Biochemist: The target is a bacterial mRNA interferase: MVLSKMLNKGDICLVNFNPAKKDEIGKLRPAIILSDNQDSTIFATVVVVPLSSLVIEDNQPYRYFISKRQALEKDSDACIYEIRSLSKSRVGDKIGSVTSSELEDIRQALCDLL

The starting design is a 74-residue minibinder: SKEEAFKKLAEEGKITEKQAEMLAELGGLEEVSERREKNGDKFTEEDKKLIKVYFEYLSKDDPEAREQLKKIKS

In silico complex, binder last:
């Protein structure tokens, strides 16, 4: 039971995306937390959007550019189409955050794809 | 469960059995991302279908994700 970790909407965290291989030293990928703080305390899972350091030309609404910041060392794309729900236990350290404006842009891109 | 939901779609002929297995994995759409990169940053029509199927699962059929996504869509 992991109740002490506070996950805030807009946090960029390292996340373990290795399915079924919990004992492997996993590749951690940055991802943006989309679930708000209240939902993160209620649900066992969290909704995230992974980042990729392969930045490609304008491909909206599928990808959104996120500049390097804090401990995110490389410019990245938020890969909207890779949105997923996964166990909160997979979420590791916070390494940065998106701004309110960036979060709204990501929300709009998600709505365009839904 | 996610596996059961996608398996039913495959039984209904809406996706293939292989696609259902892929979507049920945690990295579900990662193969779509890899294929797009190989195809010059373009999604195929089949890729777009799989993305839509996965989004519909998350927004409508996954109990926890559905509730969380409602707040995002509002």

Where do they meet?

Structural biologist: Binder helices 3, 4 and 5 and nearby loops cover a surface that includes the target's nonpolar Leu34, Val47, Ile83, Leu110, Leu113 and Leu114, aromatic Tyr62 and Tyr81, and charged Glu82 and Arg84. All structures and outcomes here are computed, not measured, and real binding may differ.

Biochemist: Each step starts from the baseline, the best design so far. What does Ile72 to Lys do in binder helix 5?

Structural biologist: Predicted affinity falls sharply. Ile72 rests against target Leu34, whereas the lysine variant cannot be placed reliably. A charge is probably costly where a branched hydrocarbon covers a nonpolar patch.

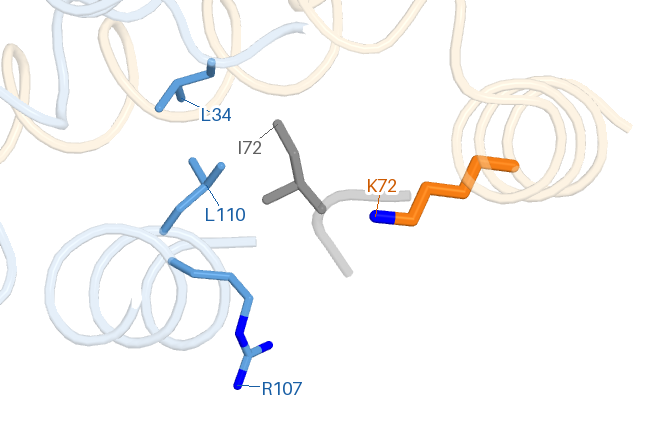
Ile72 to Lys near target Leu34, Arg107 and Leu110, with the old side chain gray, the new one orange and target residues blue. These views use one predicted model apiece and draw its polar contacts as dashes; some don't hold up in repeat predictions, and the text doesn't count them.

Biochemist: What about Ser33 to Met in helix 3, together with Leu69 to Tyr in helix 5?

Structural biologist: The pair greatly underperforms in silico. Ser33 hydrogen-bonds to target Tyr81 and Glu82, while Leu69 grazes target Val47, Ile83 and Leu110. Both replacements add bulk and methionine lacks serine's hydroxyl, but no trustworthy pose emerges, and this step cannot separate their effects.

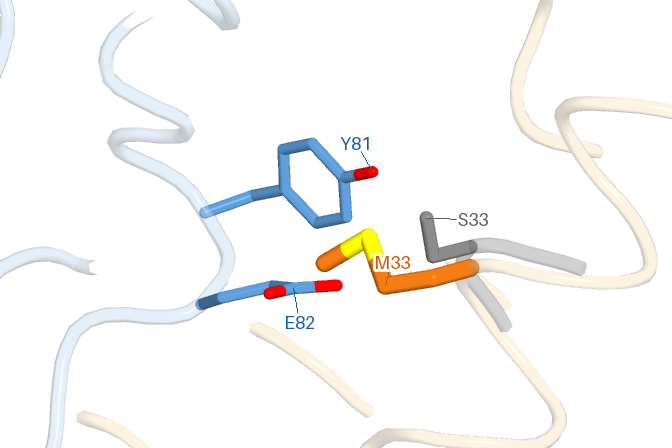
Ser33 to Met, with target Tyr81 and Glu82.

Biochemist: And Leu58 to Tyr, in helix 4?

Structural biologist: By the model, that design is much less likely to bind. Leu58 nestles against target Ile83, a natural pairing of aliphatic side chains. With tyrosine the binder's placement becomes uncertain, perhaps because a long, rigid ring with a polar tip fits that space poorly.

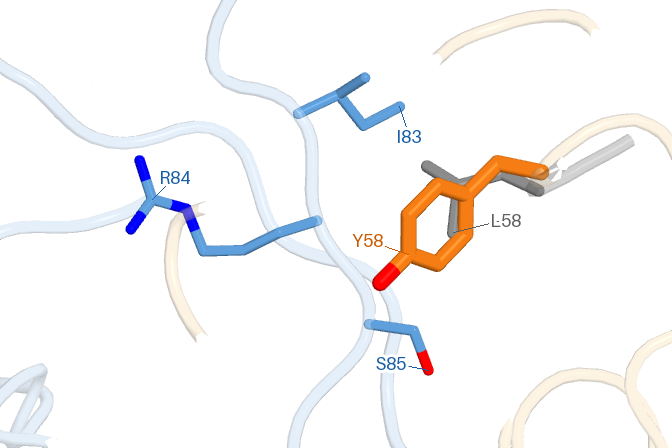
Leu58 to Tyr, with target Ile83, Arg84 and Ser85.

Biochemist: How does Asp62 to Ile fare, in the loop before helix 5?

Structural biologist: It brings a large fall in predicted affinity. Asp62 only brushes target Ser85, and the variant has no dependable pose, so the contacts don't explain the loss. Aspartate often stabilizes turns and helix starts, so its role may lie in the binder's own shape.

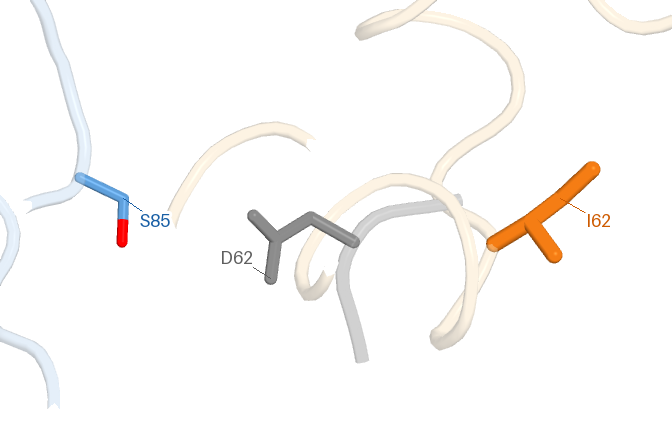
Asp62 to Ile, with target Ser85.

Biochemist: What happens with Leu69 to Tyr alone?

Structural biologist: It underperforms badly in silico, so this replacement does harm even without Met33. Leucine's light contact with target Val47, Ile83 and Leu110 gives way to an unresolved complex. I infer that a lightly touching residue need not have room for a larger, more polar one.

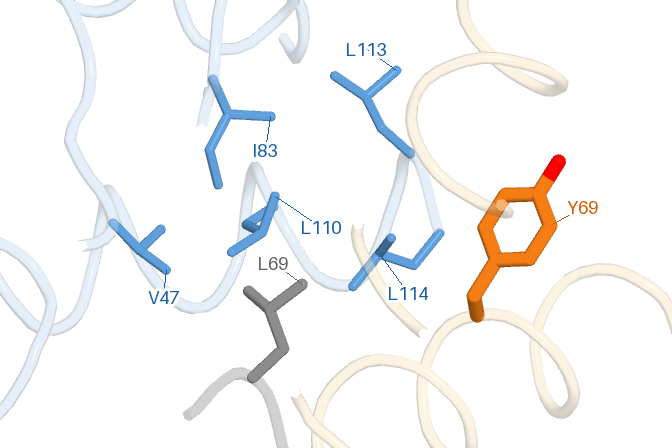
Leu69 to Tyr, with target Val47, Ile83, Leu110, Leu113 and Leu114.

Biochemist: And Ser33 to Leu?

Structural biologist: Predicted affinity falls, though less steeply. Leucine's side chain cannot make serine's hydrogen bonds to target Tyr81 and Glu82, and the variant's pose is doubtful. This spot seems to suit a small polar group.

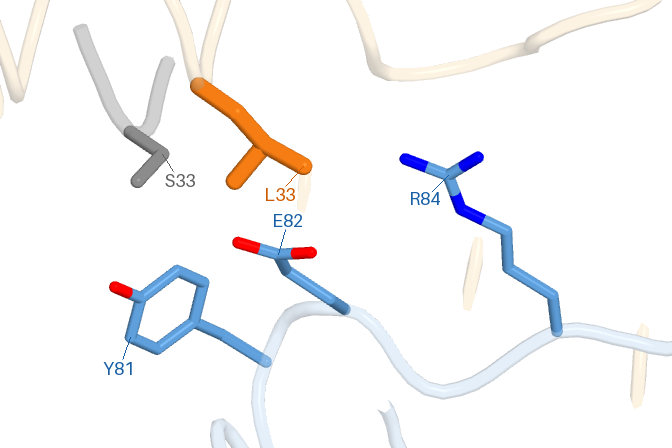
Ser33 to Leu, with target Tyr81, Glu82 and Arg84.

Biochemist: What does Phe55 to Leu do in helix 4?

Structural biologist: It outperforms the starting design in silico and becomes the baseline. Phe55 touches target Tyr81, Ile83, Leu110, Leu113 and Leu114; leucine keeps only Leu113 and Leu114. Elsewhere, binder Leu29 now meets target Tyr81 and binder Glu37 hydrogen-bonds to target Ser52, although binder Leu26 loses its backbone hydrogen bond to target Arg84. A smaller nonpolar residue may let helix 3 settle more favorably.

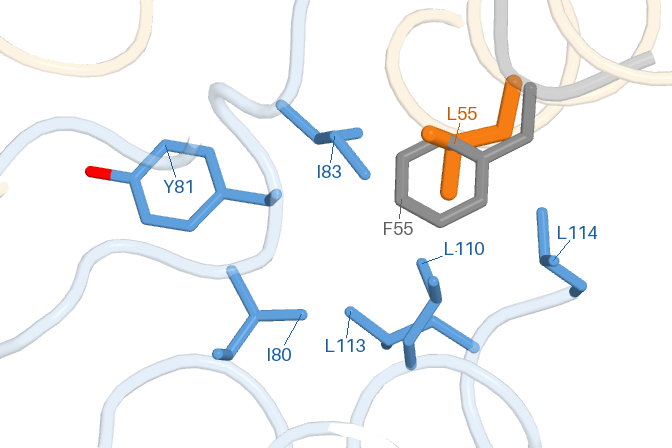
Phe55 to Leu, with target Tyr81, Ile83, Leu110, Leu113 and Leu114.

Biochemist: What about the binder's Phe43 to Ser, in the loop after helix 3?

Structural biologist: Binding becomes far less likely, by the model. The phenyl ring lies against target Tyr62 and Tyr81, and with serine no convincing arrangement appears. Serine is presumably too small and polar to fill that aromatic cluster.

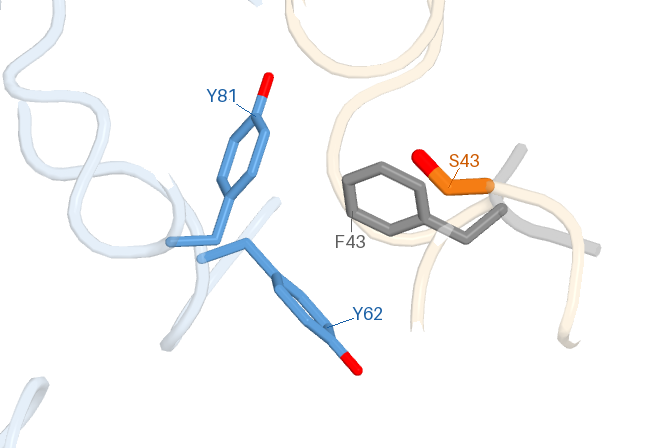
Binder Phe43 to Ser, with target Tyr62 and Tyr81.

Biochemist: And Ser59 to Tyr, in helix 4?

Structural biologist: This one underperforms in silico. Serine makes glancing contact with target Leu114, whereas tyrosine hydrogen-bonds to the backbone of target Leu34, with the binder docked differently. The ring may not fit the earlier arrangement, and a new bond need not repay the move.

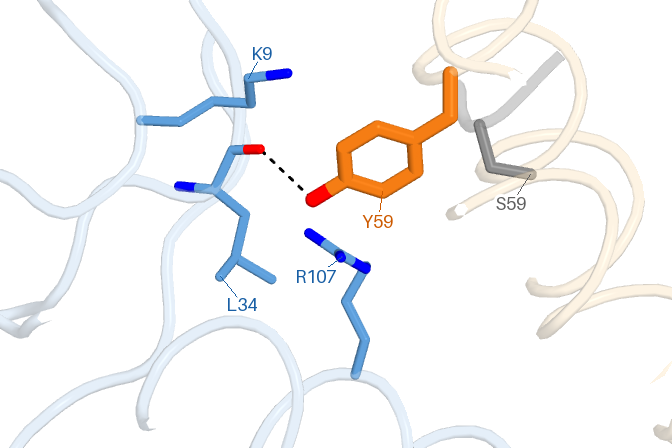
Ser59 to Tyr, with target Lys9, Leu34 and Arg107.

Biochemist: How about Gly40 to Lys in the loop after helix 3, plus Lys73 to Leu in helix 5?

Structural biologist: Predicted affinity rises, and both enter the baseline. Position 40 has no lasting target contact before or after. Lys73 lies against target Cys111 and Leu114; Leu73 contacts target Leu110 and Leu114 and makes a backbone hydrogen bond to target Arg107. Leucine among leucines is a plausible explanation, but neither replacement is tested alone.

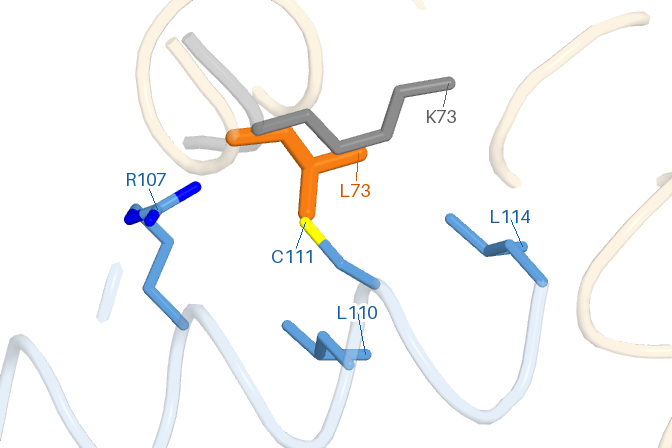
Lys73 to Leu, with target Arg107, Leu110, Cys111 and Leu114.

Biochemist: Back in helix 4, what comes of Leu58 to Ser?

Structural biologist: A steep drop in predicted affinity. Serine loses the packing on target Ile83 and finds no stable partner. Binder Ser33 also stops packing on target Glu82, and binder Lys52 and Glu64 lose hydrogen bonds to the target backbone at Leu114 and Ala44, respectively. Given the tyrosine result, position 58 appears to need a medium-sized aliphatic side chain.

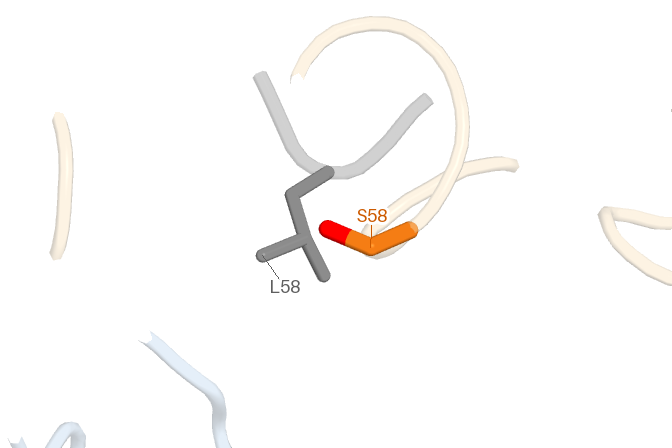
Leu58 to Ser, with no target residue near enough to draw.

Biochemist: What about binder Phe43 to Asn with Leu69 to His?

Structural biologist: Together they underperform heavily in silico. The ring against target Tyr62 and Tyr81 is gone, as is the leucine skimming target Val47 and Ile83, and the new contacts are uncertain. Both put polar groups near hydrophobic surfaces, so either or both could be responsible.

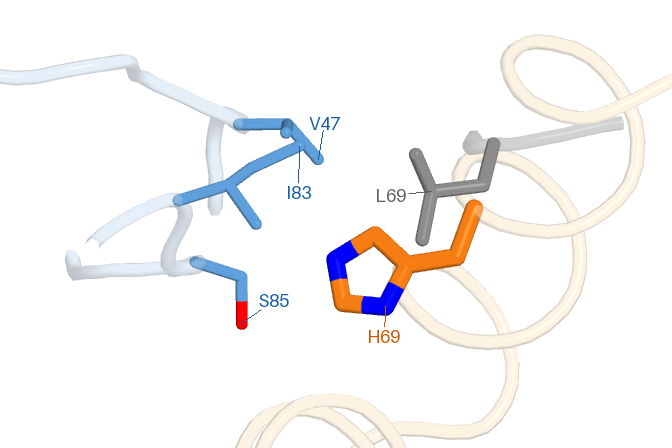
Leu69 to His, with target Val47, Ile83 and Ser85.

Biochemist: And Leu29 to Val in helix 3, with Leu73 to Met?

Structural biologist: The model rates that design less likely to bind. Valine still touches target Tyr81, and methionine keeps leucine's contacts while adding target Cys111. Binder Ser59 gains packing on target Leu114, but binder Glu64 loses hydrogen bonds to the target backbone at Ala44 and Thr45, and binder Gln68 leaves target Asp39. Those losses may matter, though I cannot assign them to either replacement.

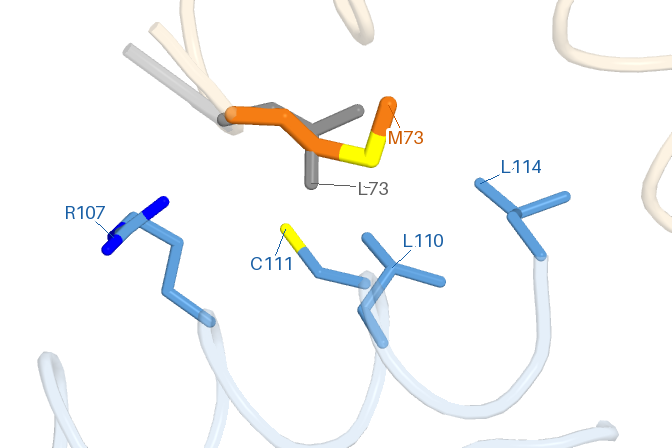
Leu73 to Met, with target Arg107, Leu110, Cys111 and Leu114.

Biochemist: What does Glu64 to Trp do in helix 5?

Structural biologist: Predicted affinity plunges. Glutamate lies against the target's Phe43 and hydrogen-bonds to target Thr45 and the backbone of Ala44 and Thr45. The variant has no reliable placement, probably because a bulky indole cannot stand in for a carboxylate accepting those bonds.

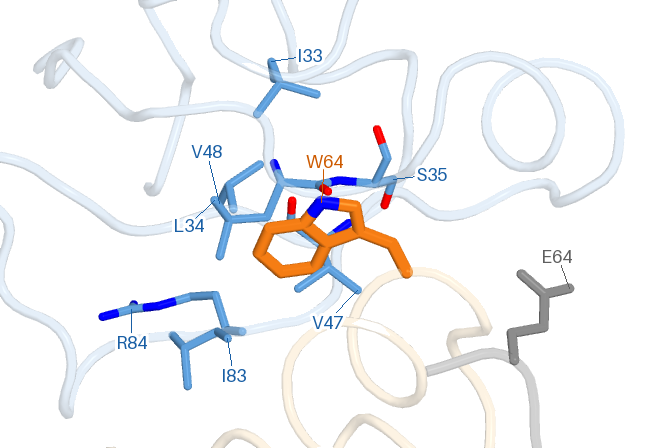
Glu64 to Trp, with target Leu34, Ser35, Val47, Ile83 and their neighbors.

Biochemist: And Leu29 to Pro?

Structural biologist: It underperforms the baseline in silico. Leucine's packing on target Tyr81 dwindles to a faint touch. Proline has less reach and lacks a backbone amide hydrogen, so it may also disturb helix 3.

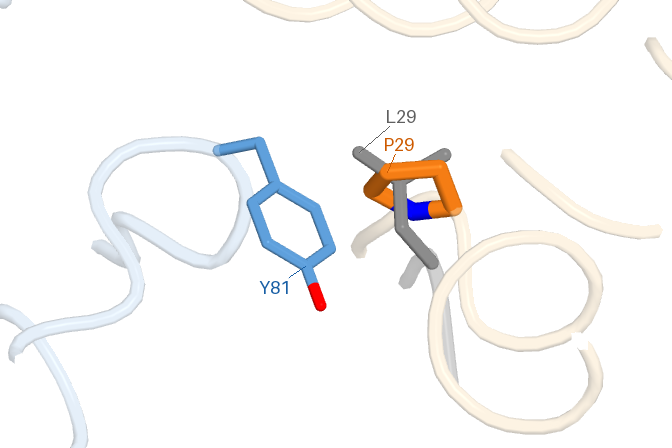
Leu29 to Pro, with target Tyr81.

Biochemist: How does binder Phe43 to Tyr fare?

Structural biologist: By the model it is more likely to bind, and it becomes the baseline. The ring stays against target Tyr62 and Tyr81 and adds a hydrogen bond to Tyr81. Binder Glu30 gains a salt bridge to target Arg29, while binder Val32 and Glu37 gain packing on target Tyr81 and Arg63, respectively. Binder Ser33 loses packing on target Glu82, and binder Glu64 loses its bonds to the target backbone. Unlike serine, tyrosine offers a hydroxyl while keeping the ring, which may explain the difference.

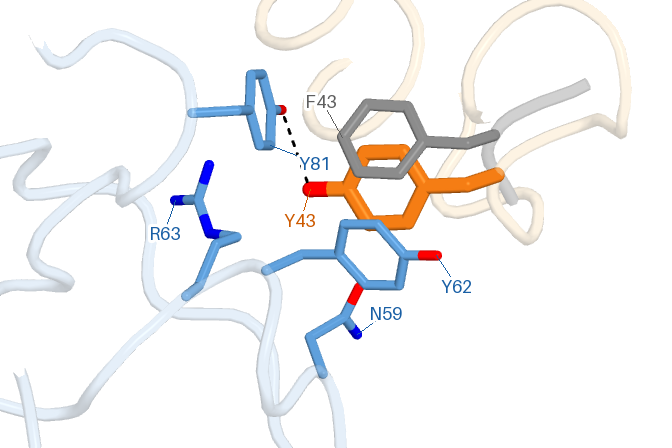
Binder Phe43 to Tyr, with target Asn59, Tyr62, Arg63 and Tyr81.

Biochemist: What about Glu30 to Gln, in helix 3?

Structural biologist: Predicted affinity is essentially unchanged, so the baseline keeps glutamate. Glu30 forms salt bridges with target Arg29 and Arg84 but sits near the like charge of target Glu82. Glutamine only grazes Arg29 and Glu82. Lost attraction and relieved repulsion may roughly cancel.

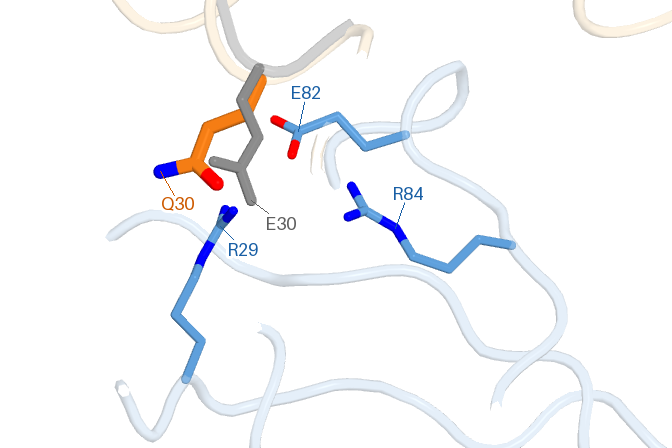
Glu30 to Gln, with target Arg29, Glu82 and Arg84.

Biochemist: And Leu29 to Ile?

Structural biologist: It comes out about level in silico, and leucine stays. The contact shifts from target Tyr81 to Glu82. Binder Glu30 gains packing on target Glu82 and Arg84, and binder Leu55 on target Tyr81, while binder Leu26 loses contacts with target Phe17 and Arg84, and binder Tyr54 stops packing on target Ile83. That looks like an even trade.

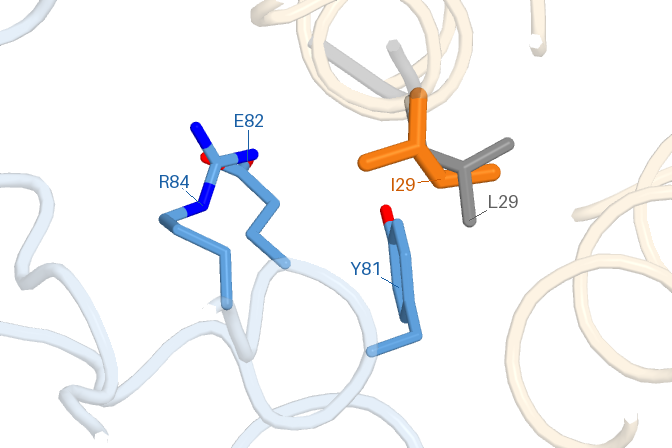
Leu29 to Ile, with target Tyr81, Glu82 and Arg84.

Biochemist: Which design is best overall?

Structural biologist: The one carrying Gly40 to Lys, Phe43 to Tyr, Phe55 to Leu and Lys73 to Leu: SKEEAFKKLAEEGKITEKQAEMLAELGGLEEVSERREKNKDKYTEEDKKLIKVYLEYLSKDDPEAREQLKKILS

It far outperforms the start in silico, and its interface is predicted with confidence.

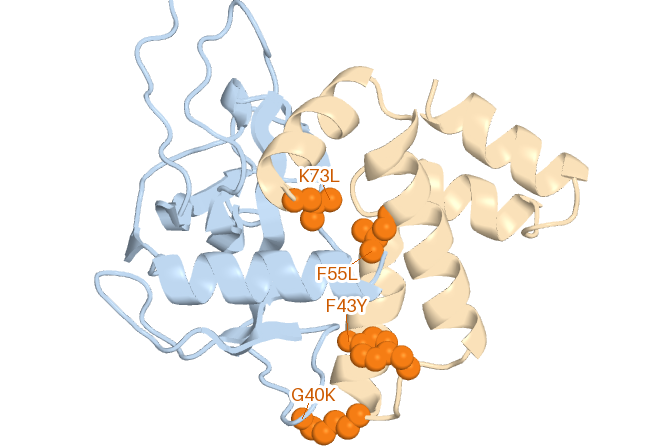
The final complex, with the target pale blue, the binder pale orange and side chains that differ from the start as orange spheres.

Biochemist: So what does this target want from a binder?

Structural biologist: The predictions favor an aromatic ring at binder position 43, preferably tyrosine, against target Tyr62 and Tyr81, with small, polar Ser33 bonding to target Tyr81 and Glu82. Nearby, binder position 29 accepts leucine or isoleucine, and position 30 glutamate or glutamine.

Across the nonpolar surface they favor medium-sized aliphatic residues: Leu55 on target Leu113, Leu58 on target Ile83, and Ile72 on target Leu34 and Val47. Leu73 on target Leu110 and Leu114 fits that pattern, though its gain is seen only alongside binder Lys40.

In the binder, they disfavor lysine at 72, proline at 29, leucine at 33, serine at 43 or 58, and tyrosine at 58, 59 or 69. Isoleucine at 62 and tryptophan at 64 also fare very poorly, even though neither position is prominent in the final modelled interface.